# Varying an antibody against a GP-PDE domain-containing protein

The target is a GP-PDE domain-containing protein from Synechococcales, and the sequence used here may be just one domain of it.

Target sequence: MPYISPDSNTDRVFNNADSFAMVFDATWRKLTEKNTYETQNEKIISALDAMSDHPFMISSPETARQVATFRIRLLELD

The binder is an antibody Fv, with its heavy and light chains each numbered sequentially.

Starting design: VH: EVQLVESGGGLVQPGGSLRLSCAASGFTYKSLRTHWVRQAPGKGLEWVAVISPALGETAYADSVKGRFTISADTSKNTAYLQMNSLRAEDTAVYYCARSNIETVRAFAYWGQGTLVTVSS VL: DIQMTQSPSSLSASVGDRVTITCRASQDISKGLAWYQQKPGKAPKLLIYSASSLESGVPSRFSGSGSGTDFTLTISSLQPEDFATYYCQQSSSNSATFGQGTKVEIK

Co-folded model of the target and the binder:
């Protein structure tokens, strides 16, 4: 059983792609609101750095970066 | 070329203060985490502090909490370590270090170090 | 707080020897482990990140393995330039705790 936080969103800490994607989307939106980045690439790097302690990033960093790239594409279409 | 340069080290009395700077150059990105790591003479590496300018997050080793403050000026691509209430055990070479995206939280880049000596 | 314990604290070896250094984390850190080499008077140099990924420019005789709590750095055939102190570092949290170091000396 993975660790379960008392927080209402318990799957944010799980080591899987869906948990990573949900936390990534929230992080991306938060960084977008700050609007402090000179380029899109700087924002991407900052988002990945912010995700660097997520279990999926630690265990599967190449896959996690691929998921992040896909999430950005989806978020920008919306 | 990518470079980190520490400055501001020197001799200071116990109870004194010093401010270290870590100037970064050649980095494409200004928002990456910057760490301070110190090494007392003849001893191992001790992590001191981190700042994430993107999230405004900081963290400190227990040995320095309440005495040291890390900050950053992203427009100058420079991080700072304000050291107050210095003690003899703070004597060390202070390195600044950065990761890159490929190394996650591992330190791919290190400065040359700046020596802080706390002695009466 | 995640503690990192290296073993051994020092070792003596000859050129050509296979050298193995271990590092144990006080809790599961997945693959969040890095290895560094440090020579006297120099800053540390990153060798291995994410437990087993070789940093660019690092010779292939260096390798890392492990996940969870137990990690190993291996030098397959020790060279004269490899006599140094080696540190592990947990890279899974904001606080980047280091092991106490392993000094590799010439026999």
């Amino acid at each position: 059983m993975p660790y379960i936080s008392p927080d209402s969103n318990t799957d944010r800490v799980f080591n899987n792609a869906d948990s990573f994607a949900m936390v990534f989307d929230a992080t991306w939106r938060k960084l977008t609101e700050k609007n402090t980045y000179e380029t899109q690439n700087e924002k991407i790097i900052s988002a990945l750095d912010a995700m660097s302690d997520h279990p999926f990033m630690i265990s599967s960093p190449e896959t996690a970066r691929q998921v992040a790239t896909f999430r950005i594409r989806l978020l920008e279409l919306d | 070329e990518v470079q980190l340069v520490e400055s501001g080290g020197g001799l200071v009395q116990p109870g004194g203060s010093l401010r270290l700077s870590c100037a970064a150059s050649g980095f494409t990105y200004k928002s990456l985490r910057t760490h301070w790591v110190r090494q007392a003479p003849g001893k191992g590496l001790e992590w001191v502090a981190v700042i994430s300018p993107a999230l405004g997050e900081t963290a400190y080793a227990d040995s320095v909490k309440g005495r040291f403050t890390i900050s950053a000026d992203t427009s100058k691509n420079t991080a700072y370590l304000q050291m107050n209430s210095l003690r003899a055990e703070d004597t060390a070479v202070y390195y600044c270090a950065r990761s890159n995206i490929e190394t996650v939280r591992a330190f791919a880049y290190w400065g040359q170090g700046t020596l802080v000596t706390v002695s009466s | 707080d995640i503690q990192m314990t290296q073993s051994p604290s020092s070792l003596s070896a000859s050129v050509g020897d296979r050298v193995t250094i271990t590092c144990r984390a006080s809790q599961d850190i997945s693959k969040g482990l890095a290895w560094y080499q440090q020579k006297p008077g120099k800053a540390p140099k990153l060798l291995i990140y994410s437990a087993s990924s070789l940093e660019s420019g690092v010779p292939s005789r260096f390798s890392g393995s492990g996940s969870g709590t137990d990690f190993t750095l291996t030098i397959s055939s020790l060279q004269p330039e490899d006599f140094a102190t080696y540190y592990c570092q947990q890279s899974s949290s904001n606080s980047a705790t280091f092991g106490q170091g392993t000094k590799v000396e010439i026999k």

The site is mostly helical and mixes acidic residues (E42, D49, D53) with hydrophobic ones (I45, L48, I58). At the start, the heavy chain makes nearly all the contacts. All structures and binding effects here are a model's predictions, not measurements.

Each variant is compared with the baseline, the best design up to that point. Antibody residues are marked heavy or light, and unmarked residues belong to the target.

1. In the presence of light S92->T, predicted binding to the target is enhanced. This CDR-L3 position rests against the target's I58 both before and after. Threonine keeps the hydroxyl and adds a methyl group, which may fit the hydrophobic isoleucine more snugly. The variant becomes the baseline.

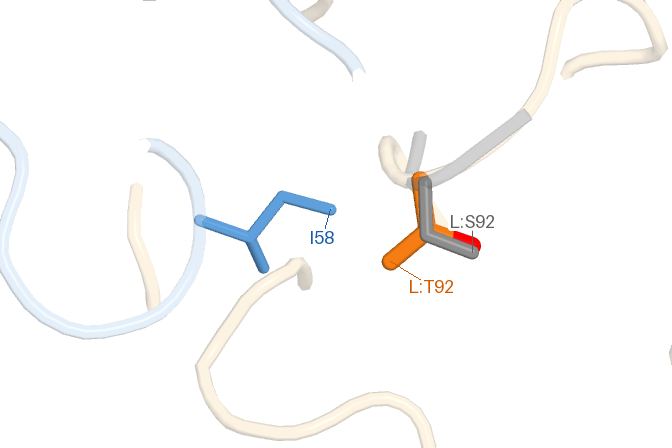
Light S92->T beside the target's I58, with the old side chain in gray, the new one in orange and target residues in blue. Here and below, any dashes link polar atoms that lie close in one sampled model; the text follows the consensus of the predictions, so the two can differ.

2. The heavy R105->K + light S91->Y + light N94->A variant is a keeper, predicted to bind better. In CDR-H3, lysine gives up arginine's hydrogen bond to the target's S52 but retains the packing on S52 and D53 and the salt bridge to D53. Light Y91 grazes I58, where serine had no steady contact, and light 94 stays clear of the target.

CDR-H1 changes its contacts too. Heavy R33 gains a salt bridge to D53 and heavy Y29 a hydrogen bond to N41, while heavy K30 loses its salt bridge to E38, and backbone hydrogen bonds to E42 disappear. No single replacement can take the credit, and all three carry forward.

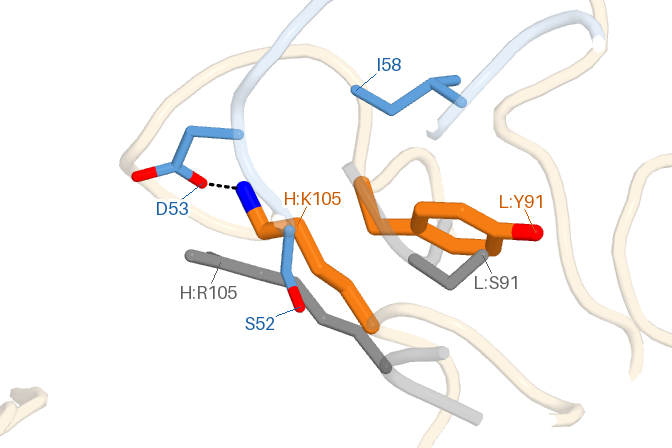
Heavy R105->K and light S91->Y with the target's S52, D53 and I58.

3. Built from this baseline, the heavy K105->Y variant is predicted to be a far weaker binder. Lysine paired with the target's D53, whereas with tyrosine the model finds no reliable placement for the antibody. Losing the positive charge is a plausible cause, and the bulky ring may add to the trouble. The baseline keeps lysine.

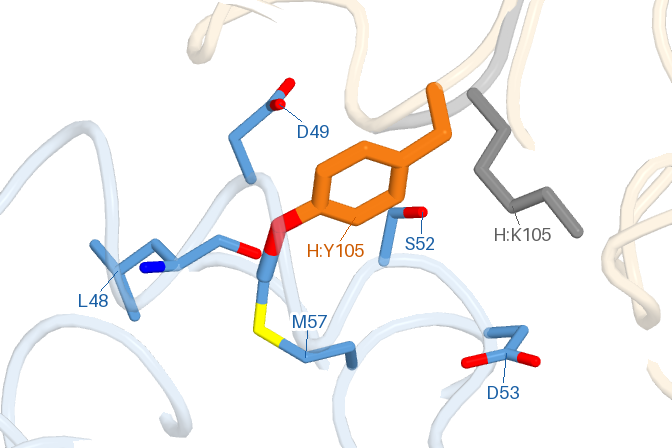
Heavy K105->Y among the target's L48, D49, S52, D53 and M57.

4. With heavy R33->K + heavy P53->E + heavy I101->Q, predicted binding appears about the same. Heavy K33 preserves the salt bridge to the target's D53, and trades a hydrogen bond to the backbone of D49 for one to S52. Heavy 53, in CDR-H2, loses a faint contact with the target's K34. Heavy Q101 still lies against I45 and L48 and bonds to R65 through its backbone, though it no longer packs on R65. The main contacts survive, which may explain the tie, but opposing effects could also cancel. The baseline stands.

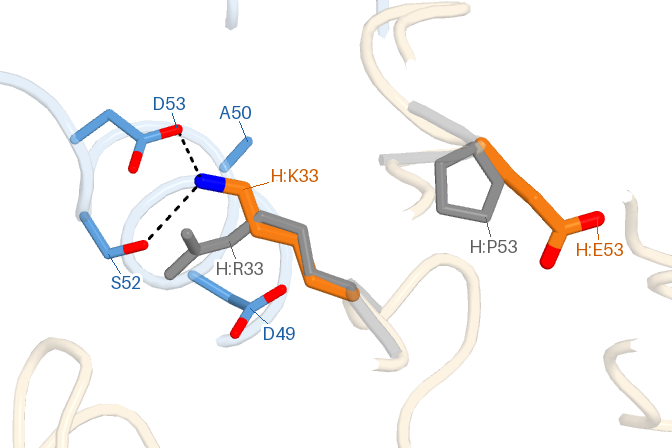
Heavy R33->K and heavy P53->E near the target's D49, A50, S52 and D53, with the old binder laid onto the new pose.

5. The heavy L32->Y variant is one to keep, with much better predicted binding. Leucine lay against the target's charged D49, while tyrosine lies against I45, a more natural partner for an aromatic ring. The rest of CDR-H1 adjusts: heavy Y29 lets go of N41, E42 and I45, heavy T28 packs on E42 and hydrogen bonds to it, and heavy K30 bonds to the backbone of T36. The gain may come from this reseating of the loop as much as from the ring. This is the new baseline.

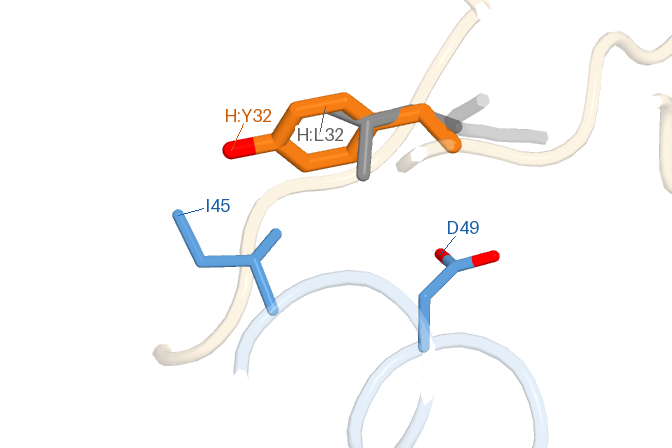
Heavy L32->Y with the target's I45 and D49.

6. The light T92->D variant, made from the new baseline, is a far weaker binder in the prediction. Threonine packed on the target's I58, and with aspartate no dependable pose emerges. A carboxylate is probably costly to strip of water beside a hydrophobic side chain. Threonine stays.

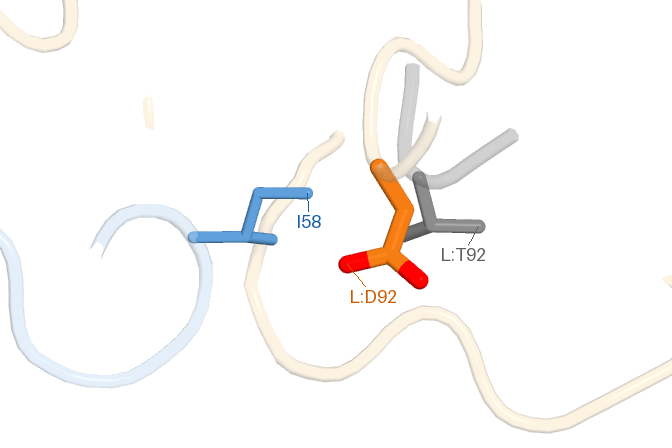
Light T92->D beside the target's I58, with the variant laid onto the earlier design's pose.

7. In the presence of light A94->N, predicted binding is essentially unaffected. Alanine has no steady contact, and the restored asparagine only brushes the target's D53. This suggests that light 94 contributed little to variant 2. The baseline keeps alanine.

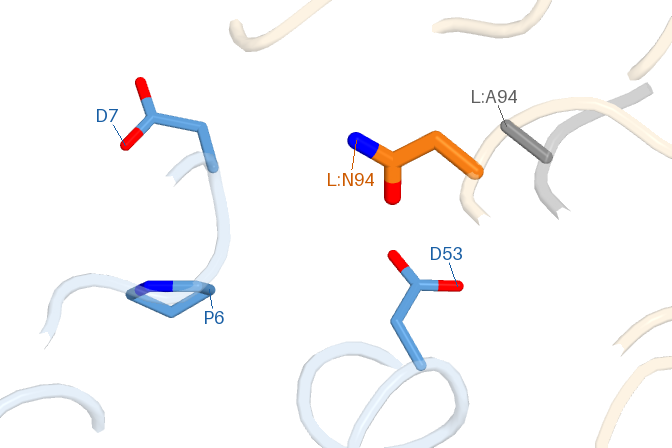
Light A94->N with the target's P6, D7 and D53.

8. The light Y91->D variant is dropped, as it is predicted to bind much worse. Both side chains make only marginal contact with the target's I58, and heavy E102 even gains a backbone hydrogen bond to R65, so the contacts do not explain the loss. A negative charge may be unwelcome near this patch, or the ring may help support the antibody's loops.

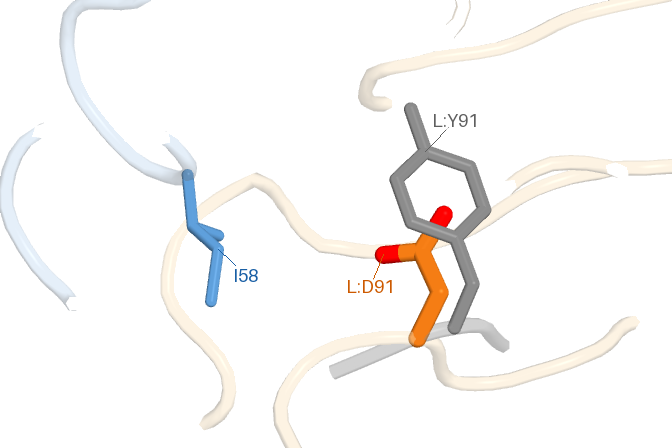
Light Y91->D near the target's I58.

9. Set against the baseline, the heavy V104->T variant is expected to be much the weaker binder. Valine, in CDR-H3, nestles against the target's S52, I58 and P61, but threonine keeps only S52. The two have nearly the same shape, so the likely problem is putting a hydroxyl where a methyl suited the hydrophobic surroundings. Valine stays.

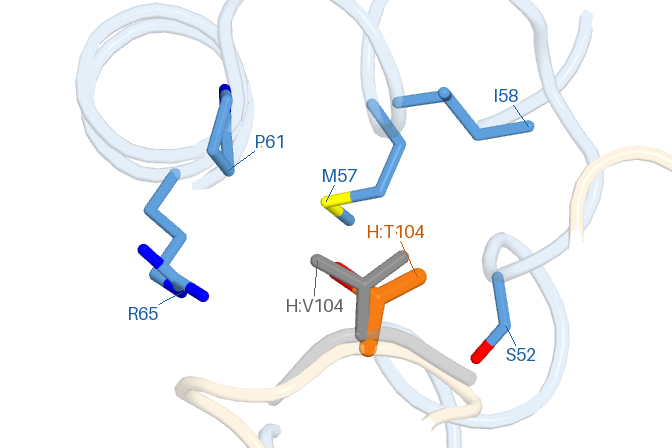
Heavy V104->T among the target's S52, M57, I58, P61 and R65.

10. With light S30->Y, predicted binding is greatly diminished. Serine, in CDR-L1, hardly reaches the target's S59, while tyrosine packs on P55, I58 and S59. Meanwhile, heavy E57 loses its salt bridge to the target's K30. The large ring may nudge the whole antibody, gaining contact at one edge at the expense of another. The replacement is not kept.

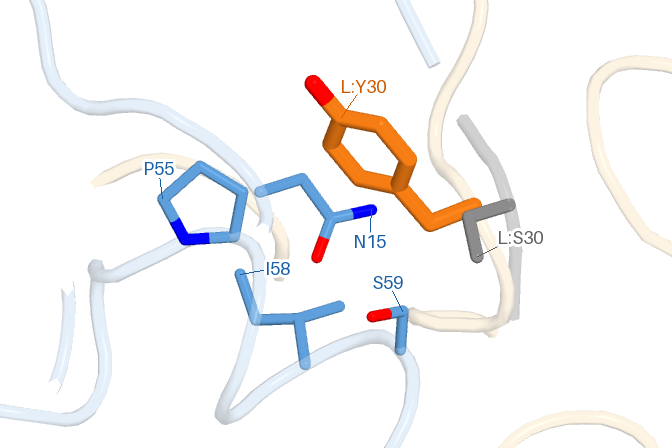
Light S30->Y with the target's N15, P55, I58 and S59.

11. The heavy E102->I variant is set aside, with worse predicted binding. Either residue only skims the target's R65, so the contacts offer little explanation. Glutamate may be attracted to the arginine even without a steady salt bridge, which isoleucine cannot be.

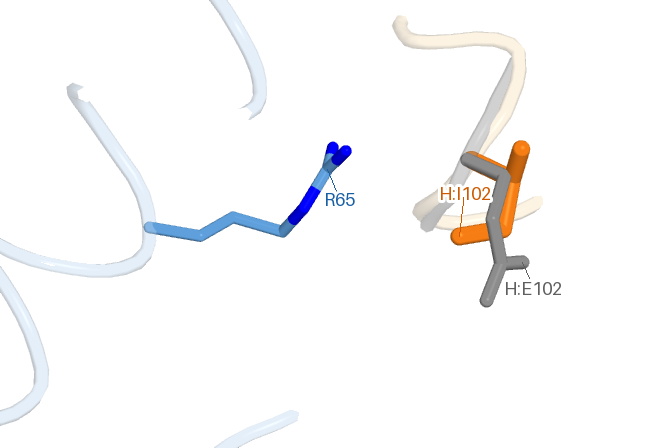
Heavy E102->I near the target's R65.

12. The heavy K105->I variant comes out far weaker than the baseline in predicted binding. Isoleucine still packs on the target's S52 but loses D53 altogether. Heavy R33 also loses its salt bridge to D53, and heavy V104 leaves S52. New contacts from heavy R33 to S52 and from light Y91 to I58 do not make up for this. Together with variant 3, the result points to a need for positive charge here, and lysine remains.

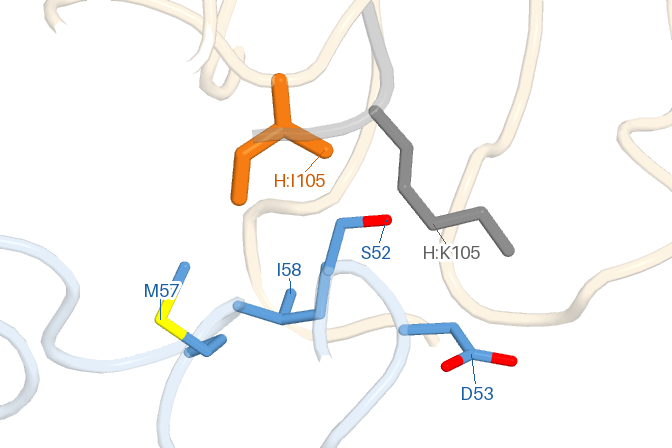
Heavy K105->I with the target's S52, D53, M57 and I58.

13. In the presence of heavy Y29->F + light T92->D + light A94->N, predicted binding falls sharply. Heavy 29 and light 94 have no steady contact before or after, while light 92 goes from packing on the target's I58 to scarcely meeting it. Aspartate is the main suspect, since it was damaging alone in variant 6 and asparagine was neutral in variant 7. The phenylalanine's own effect is unknown, and none of the three is kept.

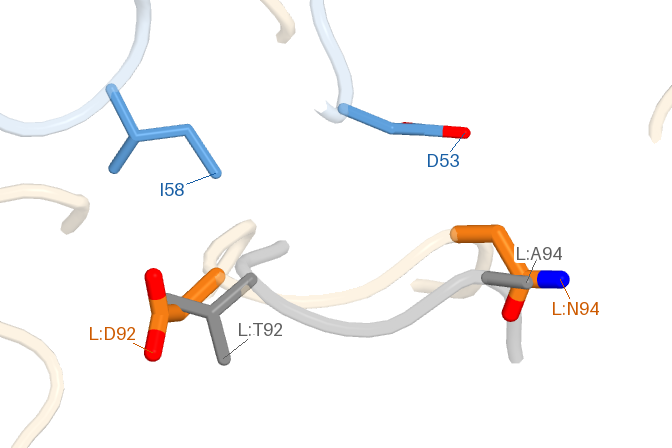
Light T92->D and light A94->N with the target's D53 and I58.

14. The heavy Y32->I + heavy R33->N + light Y91->R variant is discarded, with far worse predicted binding. In the baseline, heavy Y32 covers the target's I45, heavy R33 forms salt bridges to D49 and D53, and light Y91 grazes I58. The variant cannot be placed with confidence. Asparagine cannot form those salt bridges and both aromatic rings are gone, but the blame cannot be divided among the three.

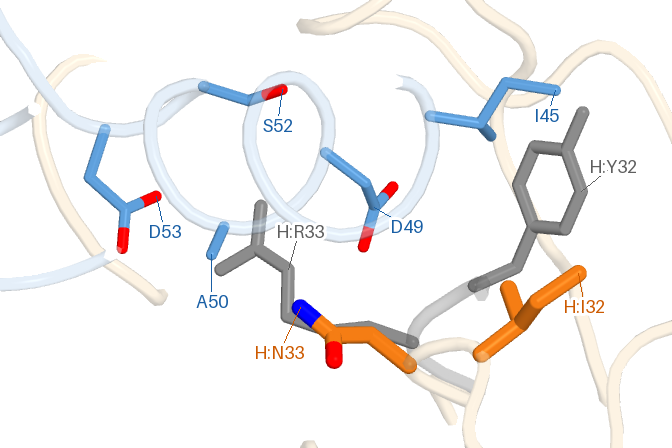
Heavy R33->N and heavy Y32->I near the target's I45, D49, A50, S52 and D53, with the variant laid onto the earlier design's pose.

15. Built from the same baseline, the heavy L55->F + heavy E102->W + light T92->Y variant is predicted to be a much weaker binder. Heavy L55 had packed on the target's K30 and L31, heavy E102 had skimmed R65, and light T92 had rested on I58. With three larger aromatics, the model settles on no convincing pose. Crowding is plausible, though no one replacement can be singled out. The baseline is unchanged.

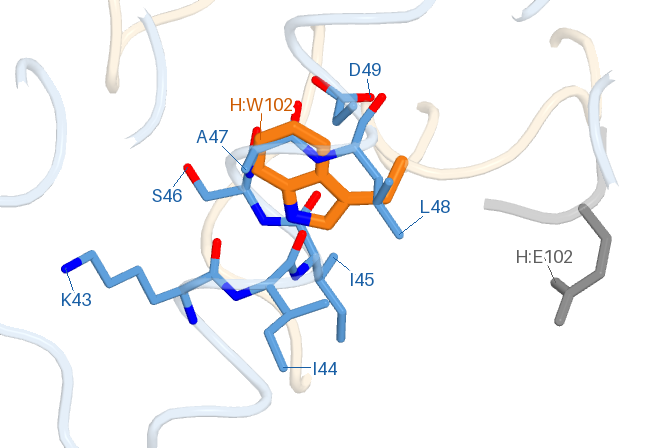
Heavy E102->W beside the target's stretch from K43 to D49, with the variant laid onto the earlier design's pose.

16. With light S50->K, predicted binding appears diminished. Serine, in CDR-L2, just reaches the target's P61, and lysine packs against it. The added contact does not explain the loss, although proline offers no partner for the new charge. Serine stays.

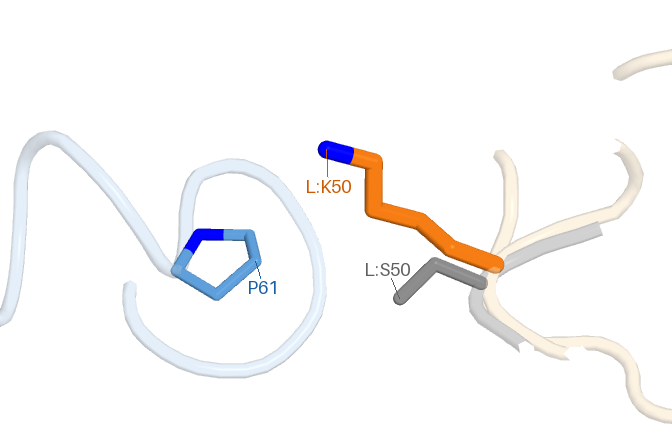
Light S50->K beside the target's P61.

The best design overall is variant 5, which carries heavy L32->Y + heavy R105->K + light S91->Y + light S92->T + light N94->A. It is predicted to bind far better than the starting design, though its modelled interface is only moderately confident.

Final design: VH: EVQLVESGGGLVQPGGSLRLSCAASGFTYKSYRTHWVRQAPGKGLEWVAVISPALGETAYADSVKGRFTISADTSKNTAYLQMNSLRAEDTAVYYCARSNIETVKAFAYWGQGTLVTVSS VL: DIQMTQSPSSLSASVGDRVTITCRASQDISKGLAWYQQKPGKAPKLLIYSASSLESGVPSRFSGSGSGTDFTLTISSLQPEDFATYYCQQYTSASATFGQGTKVEIK

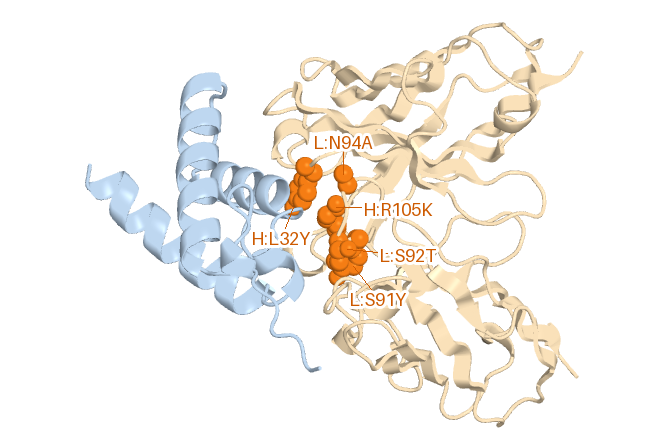
The whole final complex, with the target in pale blue, the binder in pale orange and the side chains that differ from the start as orange spheres.

For this target, the predictions favor positive charge facing D49 and D53, supplied by heavy R33 and heavy K105. Lysine also seems workable at heavy 33, though it was only tried alongside other replacements. The hydrophobic patches are best met by tyrosine at heavy 32 against I45, valine at heavy 104 against I58 and P61, and threonine at light 92 against I58, with light Y91 nearby. Heavy I101 covers I45 and L48 but may tolerate glutamine, and light 94 accepts alanine or asparagine. At the edges, the favored design keeps heavy T28 on E42, heavy L55 and heavy E57 at the target's K30, and heavy E102 near R65.

The predictions argue against uncharged replacements at heavy 105, a hydroxyl at heavy 104, and aspartate at light 91 or 92. They also favor leaving light 30 and 50 small, since the larger residues tried there touch more of the target yet lower the predicted binding.